# Designing a nanobody against a bacterial YegP family protein

The target, a bacterial YegP family protein: MSAYFKLFKASNGQYFFTLHSSGNHETVLNASETYHTKQGAQNGIDSVKSNAPAASNYTKQTDASGQYRFRLQAQNNKAIGVSEAYTTAQNRDNGITWVMNNAPGATTVDHT

The starting nanobody, numbered sequentially along its chain: QVQLQESGGGLVQAGGSLRLSCAASGSILLILKMGWYRQAPGKQRELVAAITFDGRIIYANSVKGRFTISRDNAANTVYLQMNSLKPEDTAVYYCNVELFDDSGRFQEYWGQGTQVTVSS

Computed backbone of the complex, before any changes:
Amino acid sequence: MSAYFKLFKASNGQYFFTLHSSGNHETVLNASETYHTKQGAQNGIDSVKSNAPAASNYTKQTDASGQYRFRLQAQNNKAIGVSEAYTTAQNRDNGITWVMNNAPGATTVDHT
Amino acid sequence: QVQLQESGGGLVQAGGSLRLSCAASGSILLILKMGWYRQAPGKQRELVAAITFDGRIIYANSVKGRFTISRDNAANTVYLQMNSLKPEDTAVYYCNVELFDDSGRFQEYWGQGTQVTVSS
Repeated sequence: MSAYFKLFKASNGQYFFTLHSSGNHETVLNASETYHTKQGAQNGIDSVKSNAPAASNYTKQTDASGQYRFRLQAQNNKAIGVSEAYTTAQNRDNGITWVMNNAPGATTVDHT
Repeated sequence: QVQLQESGGGLVQAGGSLRLSCAASGSILLILKMGWYRQAPGKQRELVAAITFDGRIIYANSVKGRFTISRDNAANTVYLQMNSLKPEDTAVYYCNVELFDDSGRFQEYWGQGTQVTVSS
């Protein structure tokens, strides 16, 4: 399945992106924060694409309710993306592999 | 901080209906996704239904055609209409919200849970 980003403008004038699977259009990764400018959000997308291939850029979380997530981090250890919730650690780990393989080649759909 | 107000659970006979609601309030820039998971005793928590900020709707296969999710964007509230309820739908239903807070940061919140019990 290939991947694509969506780029949005929120009602307060700030920008964010999401990463989706083209097969089912589910959100795989959300921007970990909003950006003050459109170019900032585009730079965030580029950062996801460049950092995604290295497994060392991912951190894993498990909450007390038993849900699993991962975060993708830039080289300065700042989180750039937060995954959807997974009900198993295996599915969370499969999600990491999917982002590693598919985010670098993803195109962007501009909804701003 | 964000507060979730859940309502609508209870006891119902098989074939009956219930409507759940979940309202989010507080430090909210944008709700990205709202919906429900459910957890029966001894089972893993599973997604039931969710709706995203851009209107995409997700259902678990076991509830398609029986449950309908909808949203009131002005009230930051999501509704789950549960029709044709079966004993297998018995579980605690948890509201889940993903959002950007007023500082623009991604946050996730869970409700306290609402018991739904379907008797045969």

Every structure and binding outcome here is a computer prediction, and none has been measured.

## CDR1, CDR2 and CDR3 around the target's Phe16

What happens when the nanobody's leucine 29 goes to serine and phenylalanine 100 to arginine? Leu29, in CDR1, touches the target's Asn12, while Phe100, in CDR3, lies against its Phe16, Ala31, Glu33 and Thr34. The pair is expected to hurt badly, and no reliable bound arrangement emerges. A charge probably suits this partly oily patch poorly. The starting design remains the parent, the best so far, which changes only when a round improves on it.

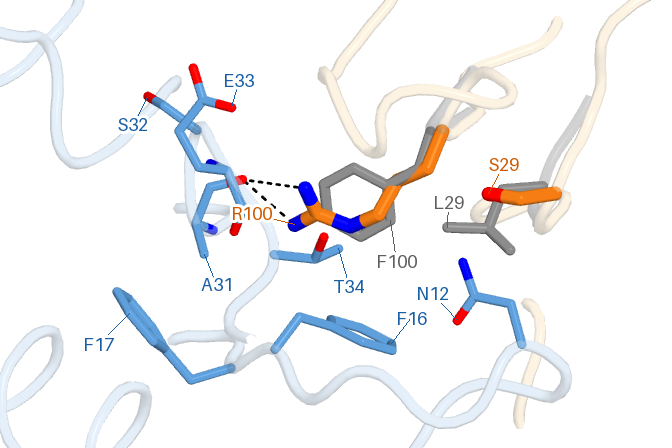
Leucine 29 to serine and phenylalanine 100 to arginine near the target's Asn12 and Phe16, with old side chains gray, new ones orange and target residues blue. Throughout, dashed lines are the polar contacts of just the one model drawn; some don't hold up in repeat predictions, and the text doesn't count them.

How about isoleucine 58 to lysine, with phenylalanine 100 to valine? Ile58, in CDR2, only grazes the target's Glu26, and Phe100 spans the Phe16 patch. These swaps are expected to hurt. Lys58 forms a salt bridge with Glu26, but Val100 reaches only Phe16, which the nanobody's Leu30 and Phe53 stop touching. Valine seems too small to hold the cluster together.

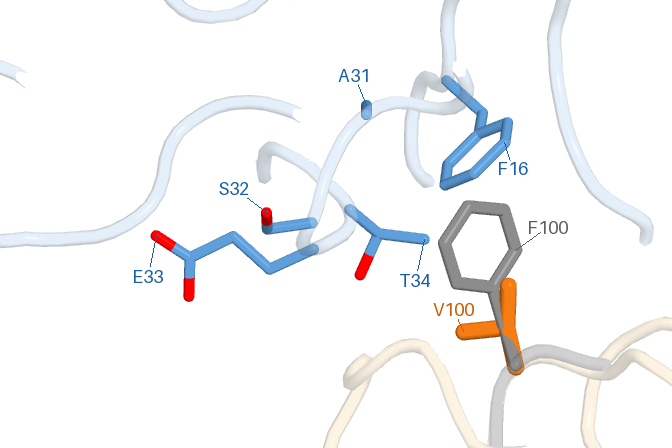
Phenylalanine 100 to valine by the target's Phe16, Ala31 and Thr34.

What comes of phenylalanine 53 to proline and glycine 104 to asparagine? Phe53, in CDR2, rests on the target's Phe8 and Phe16, and Gly104, in CDR3, shares a backbone hydrogen bond with its Thr34. This round is expected to hurt a great deal. Asn104 keeps that bond and adds another to Thr34, but Pro53 makes no lasting contact. Lost aromatic packing is a likely cause, though either swap could strain its loop.

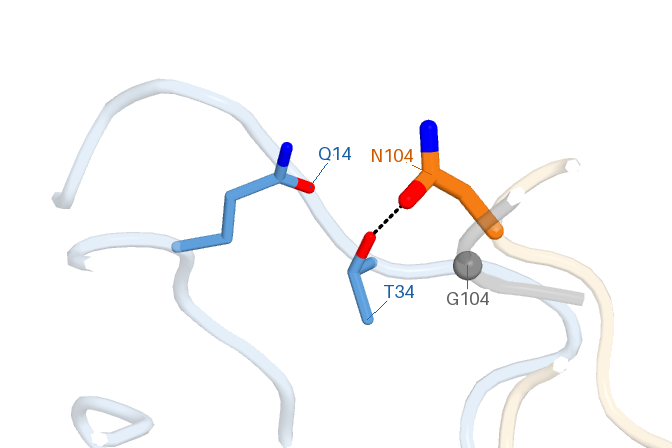
Glycine 104 to asparagine near the target's Gln14 and Thr34.

And aspartate 54 to serine, with phenylalanine 100 to tyrosine? Asp54, in CDR2, forms a salt bridge with the target's Lys6, and Phe100 covers the Phe16 patch. Predicted binding is about unchanged. Ser54 loses the bridge, while Tyr100 keeps most of the packing and hydrogen-bonds to the backbone of the target's Ala31. Both swaps may be tolerated, or a gain may offset a loss.

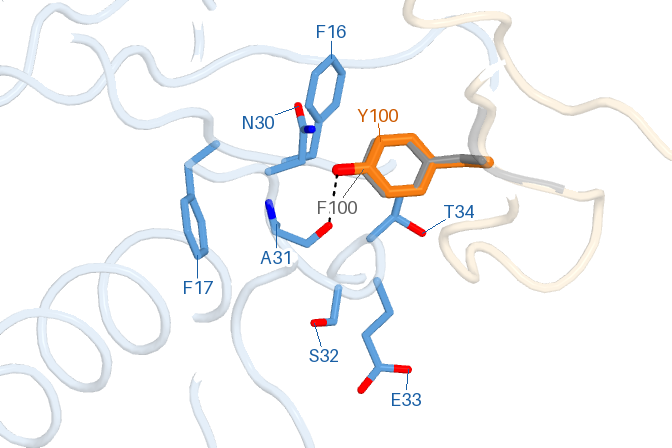
Phenylalanine 100 to tyrosine among the target's Phe16, Ala31 and Thr34.

## The target's Glu26 and Arg69

What do isoleucine 58 to arginine and glutamate 108 to aspartate do? Ile58 brushes the target's Glu26. Glu108, in CDR3, pairs with the target's Arg69 but also lies near its negative Asp63. Together they are expected to help, and both join the parent. Arg58 lies against Glu26 and forms a salt bridge, while Asp108 keeps the glutamate's partners. The new bridge is a plausible reason, but neither swap is tested alone.

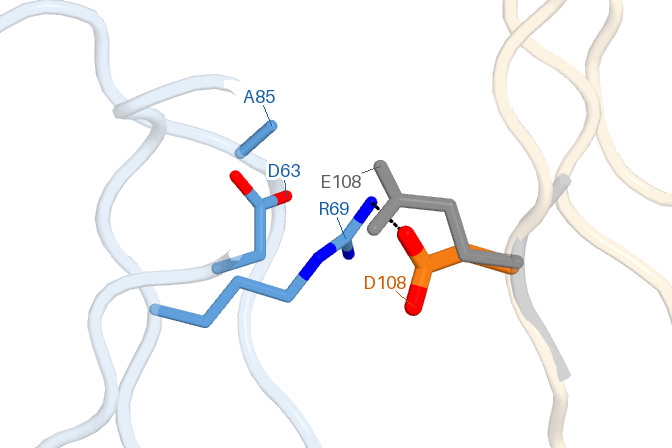
Glutamate 108 to aspartate by the target's Asp63 and Arg69.

What about arginine 58 to lysine and aspartate 108 to asparagine? The old residues form salt bridges with the target's Glu26 and Arg69, respectively. Little difference is expected. Lys58 preserves its bridge, and Asn108 hydrogen-bonds to Arg69. Going neutral may trade some attraction to Arg69 for relief from the target's Asp63.

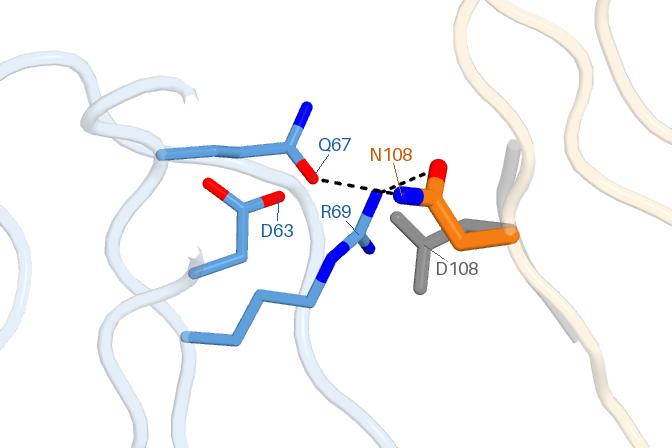
Aspartate 108 to asparagine near the target's Asp63, Gln67 and Arg69.

## The aromatic residues of CDR3 and the surrounding loops

How does the nanobody fare with phenylalanine 100 to tryptophan and phenylalanine 106 to tryptophan? Phe100 sits on the Phe16 patch. Phe106 lies against the target's Asn30, Ser32 and Val82, with a backbone hydrogen bond to Ser32. The larger rings are expected to hurt. Trp100 keeps most of its contacts, but Trp106 now meets the target's Arg69, and the nanobody's Asp108 loses its bridge there. Its Leu32 also leaves Phe16. The extra bulk probably displaces neighbors.

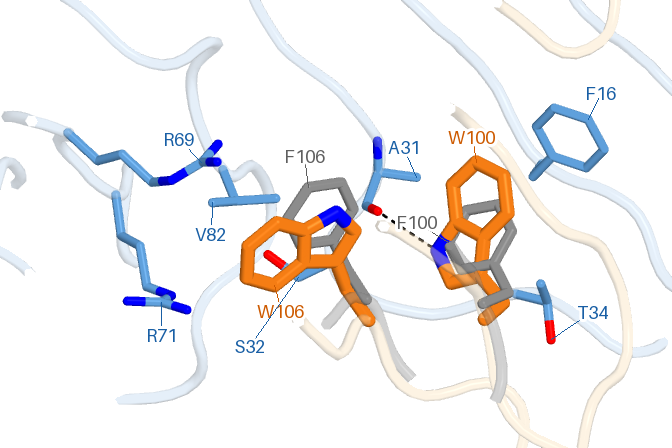
Phenylalanines 100 and 106 to tryptophan by the target's Phe16, Arg69 and Val82.

What follows from leucine 29 to phenylalanine and arginine 56 to leucine? Leu29 touches the target's Asn12. Arg56, in CDR2, hydrogen-bonds to the backbone of the target's His25 but sits near its positive Lys6. The prediction hardly moves. Phe29 additionally reaches the target's Ala10 and Thr34, while Leu56 only skims His25 and Glu26. Added packing and reduced repulsion may balance the lost bond.

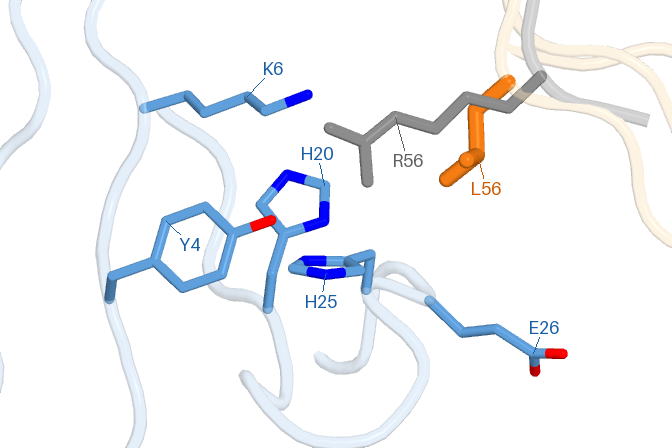
Arginine 56 to leucine near the target's Lys6, His25 and Glu26.

What if phenylalanine 100 goes to alanine and arginine 105 to histidine? Phe100 covers the Phe16 patch, whereas its CDR3 neighbor Arg105 scarcely meets the target's Ser32 and Glu33. This is expected to hurt severely, and the complex cannot be modelled with confidence. Removing the ring is the likelier cause, since a methyl group would leave most of the patch bare.

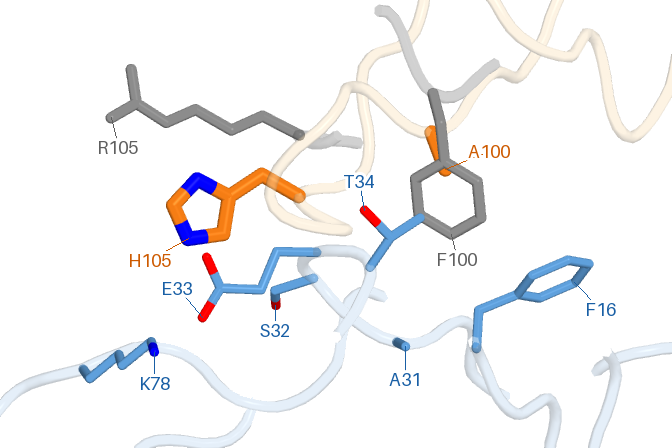
Phenylalanine 100 to alanine and arginine 105 to histidine, laid onto the parent's pose near the target's Phe16, Ser32 and Glu33.

Where do arginine 58 to lysine and phenylalanine 106 to isoleucine lead? Arg58 pairs with the target's Glu26, and Phe106 contacts its Asn30, Ser32 and Val82. The combination is expected to hurt. Both new residues keep the same partners, so the contacts do not explain it. Lys58 appeared earlier in a neutral round, which suggests that isoleucine fits less well than a flat ring.

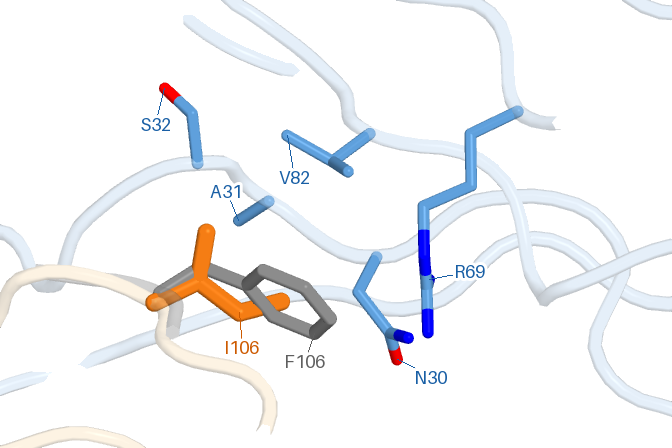
Phenylalanine 106 to isoleucine by the target's Asn30, Ser32 and Val82.

What is the effect of phenylalanine 100 to leucine with aspartate 108 to serine? Phe100 spans the target's Phe16, Ala31, Glu33 and Thr34, and Asp108 bridges to its Arg69. The swaps are expected to hurt heavily. Leu100 touches only Phe16, and the nanobody's Leu30 and Phe53 lose that ring, as they did with valine. Ser108 retains just a hydrogen bond to Arg69, so both sites probably weaken.

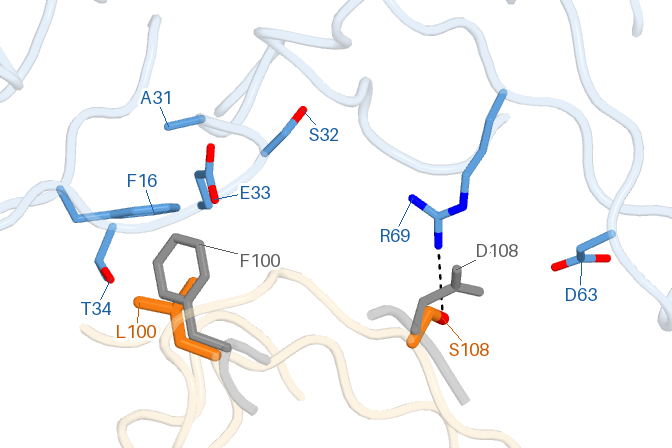
Phenylalanine 100 to leucine and aspartate 108 to serine near the target's Phe16 and Arg69.

And phenylalanine 53 to asparagine, alongside phenylalanine 100 to leucine? Both rings touch the target's Phe16, and Phe53 also meets its Phe8. This pair is expected to hurt. Asn53 finds no stable partner, Leu100 reaches only Phe16 and Thr34, and the nanobody's Arg56 loses its hydrogen bond. The target's aromatic surface is presumably less well covered.

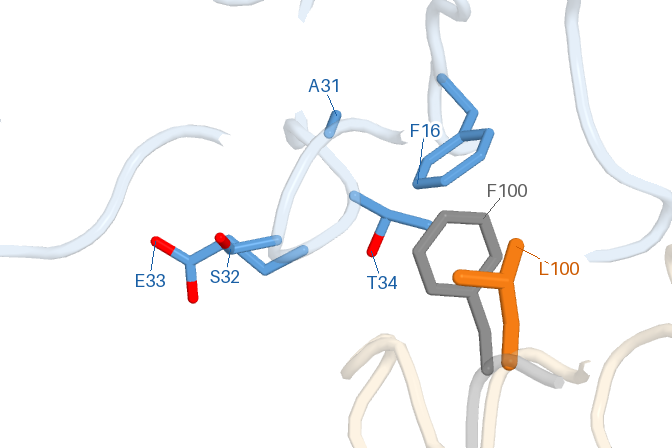
Phenylalanine 100 to leucine by the target's Phe16 and Thr34.

How do leucine 29 to phenylalanine and arginine 56 to valine compare with the parent? Leu29 meets the target's Asn12, and Arg56 bonds to its His25 backbone. No real change is expected. Phe29 again extends to the target's Ala10 and Thr34, while Val56 has no persistent contact. Both positions may be fairly forgiving.

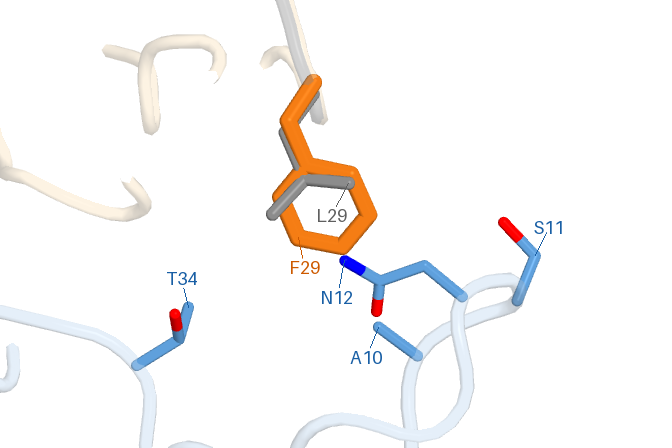
Leucine 29 to phenylalanine near the target's Ala10, Asn12 and Thr34.

What about phenylalanine 100 to lysine and phenylalanine 106 to tyrosine? The first ring rests on the target's Phe16, the second on its Ser32 and Val82. The round is expected to hurt greatly and yields no dependable model of the complex. This echoes Arg100 and suggests that a charged chain cannot replace the ring, leaving the effect of Tyr106 unknown.

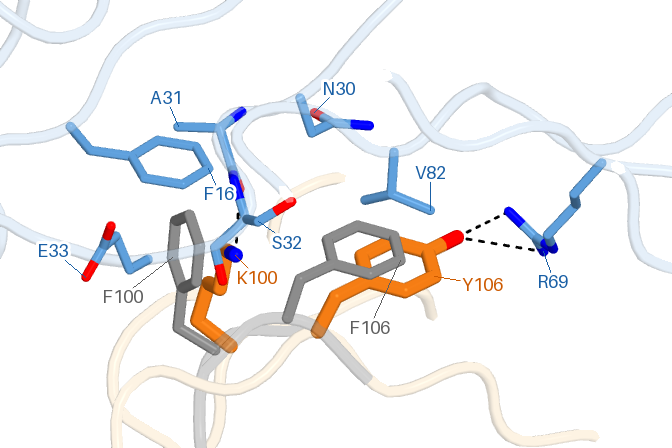
Phenylalanine 100 to lysine and phenylalanine 106 to tyrosine near the target's Phe16 and Val82.

What results from glycine 104 to alanine and phenylalanine 106 to threonine? The old residues make backbone hydrogen bonds with the target's Thr34 and Ser32, respectively. These swaps are expected to hurt by a wide margin. Both bonds survive, and Thr106 adds others to the target's backbone, but it loses the target's Asn30, and Phe100 slips off Ala31. Polar bonds may not repay the missing ring, or the loop may need glycine's flexibility.

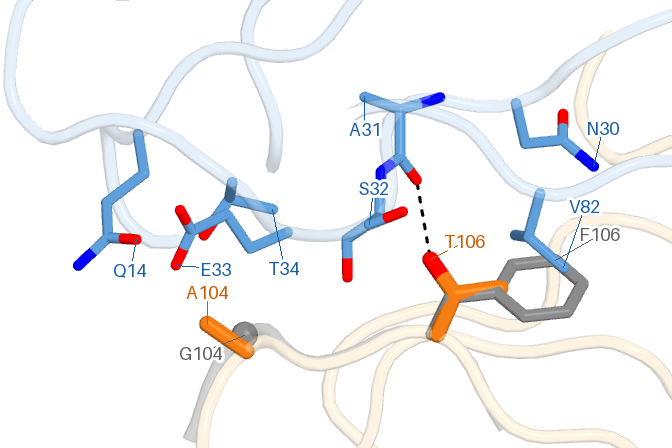
Glycine 104 to alanine and phenylalanine 106 to threonine along the target's Asn30 to Thr34.

What happens with leucine 29 to glutamine and phenylalanine 53 to methionine? Leu29 contacts the target's Asn12, and Phe53 its Phe8 and Phe16. They are expected to hurt. Those contacts persist, and Gln29 adds a hydrogen bond to the target's Thr34, so the cause is unclear. Flexible methionine may nestle against the rings less snugly.

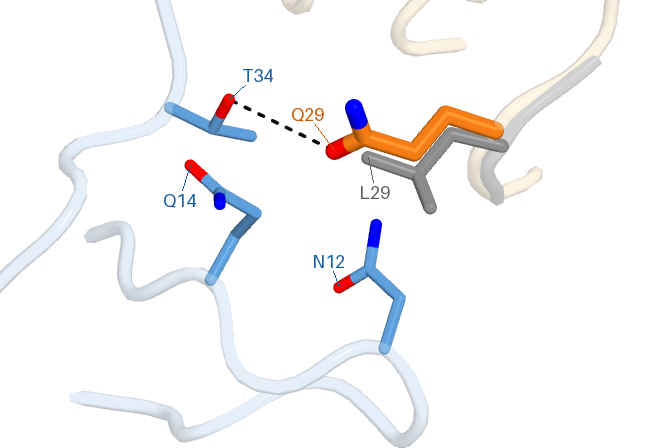
Leucine 29 to glutamine near the target's Asn12 and Thr34.

## The target's Lys6, Arg69 and Lys78

What do aspartate 54 to glutamate and glutamate 98 to aspartate bring? Asp54 forms a salt bridge with the target's Lys6, and Glu98, in CDR3, forms one with its Arg69. The pair is expected to help, and both swaps enter the parent. Both bridges hold, and the longer Glu54 also lies against Lys6 and the target's Phe8. Asp98 sits near the target's negative Glu84, which now pairs with the nanobody's Lys33, while Arg58 loses its bridge. A closer overall fit may explain the gain, which cannot be assigned to either swap.

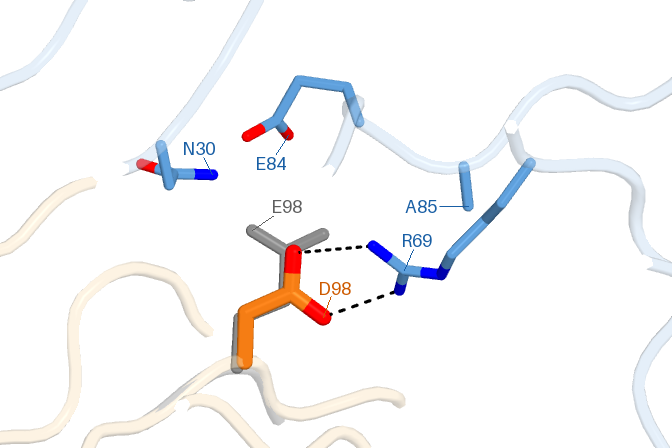
Glutamate 98 to aspartate by the target's Arg69 and Glu84.

What comes of arginine 56 to valine and arginine 105 to isoleucine? Arg56 bonds to the target's His25 near its Lys6, and Arg105 lies close to its positive Lys78. Expected binding stays about level. Val56 loses contact, Ile105 merely brushes the target's Ser32 and Glu33, and Arg58 regains its bridge to Glu26. Neither replaced arginine seems essential.

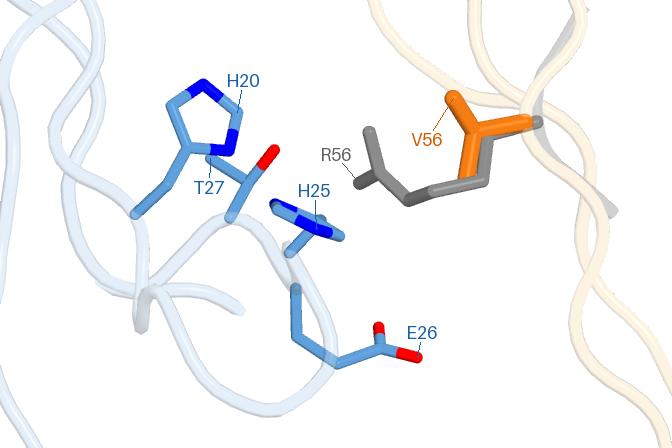
Arginine 56 to valine near the target's His25 and Glu26.

## The whole interface

The best design carries aspartate 54 to glutamate, isoleucine 58 to arginine, glutamate 98 to aspartate and glutamate 108 to aspartate. It is predicted to bind far better than the start, with a confidently modelled interface.

Its sequence: QVQLQESGGGLVQAGGSLRLSCAASGSILLILKMGWYRQAPGKQRELVAAITFEGRIRYANSVKGRFTISRDNAANTVYLQMNSLKPEDTAVYYCNVDLFDDSGRFQDYWGQGTQVTVSS

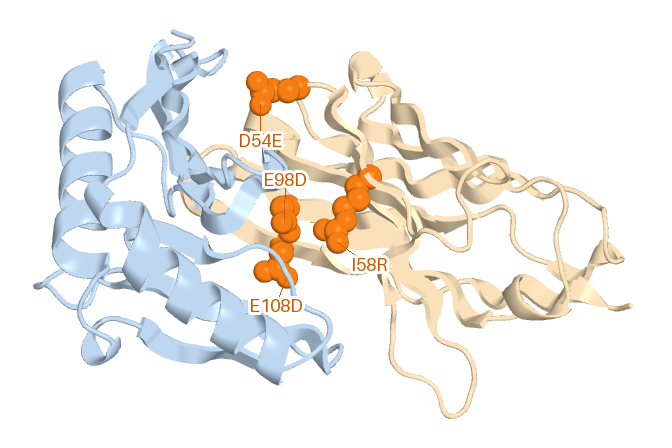
The final complex, with the target pale blue, the nanobody pale orange and side chains that differ from the start as orange spheres.

The predictions favor aromatic rings at the core: phenylalanine or possibly tyrosine at nanobody position 100 over the target's Phe16, phenylalanine at 53 against its Phe8 and Phe16, and phenylalanine at 106 against its Ser32 and Val82. The nanobody's Leu30 and Leu32 complete the cover of Phe16, while Gly104 and Phe106 secure CDR3 through backbone hydrogen bonds.

Around that core, they favor complementary charges of suitable length: glutamate at 54 for the target's Lys6, and aspartates at 98 and 108 for its Arg69, although asparagine at 108 seems tolerated. A positive residue at 58 may suit the target's Glu26, but that bridge comes and goes. Positions 56 and 105 appear permissive, and 29 accepts leucine or phenylalanine.

They disfavor small, aliphatic or charged residues at 100, loss of the ring at 53 or 106, and tryptophan at both 100 and 106. Both rounds that replace Gly104 also fare badly, though each removes a ring too. In these models, extra hydrogen bonds or salt bridges do not make up for lost aromatic packing.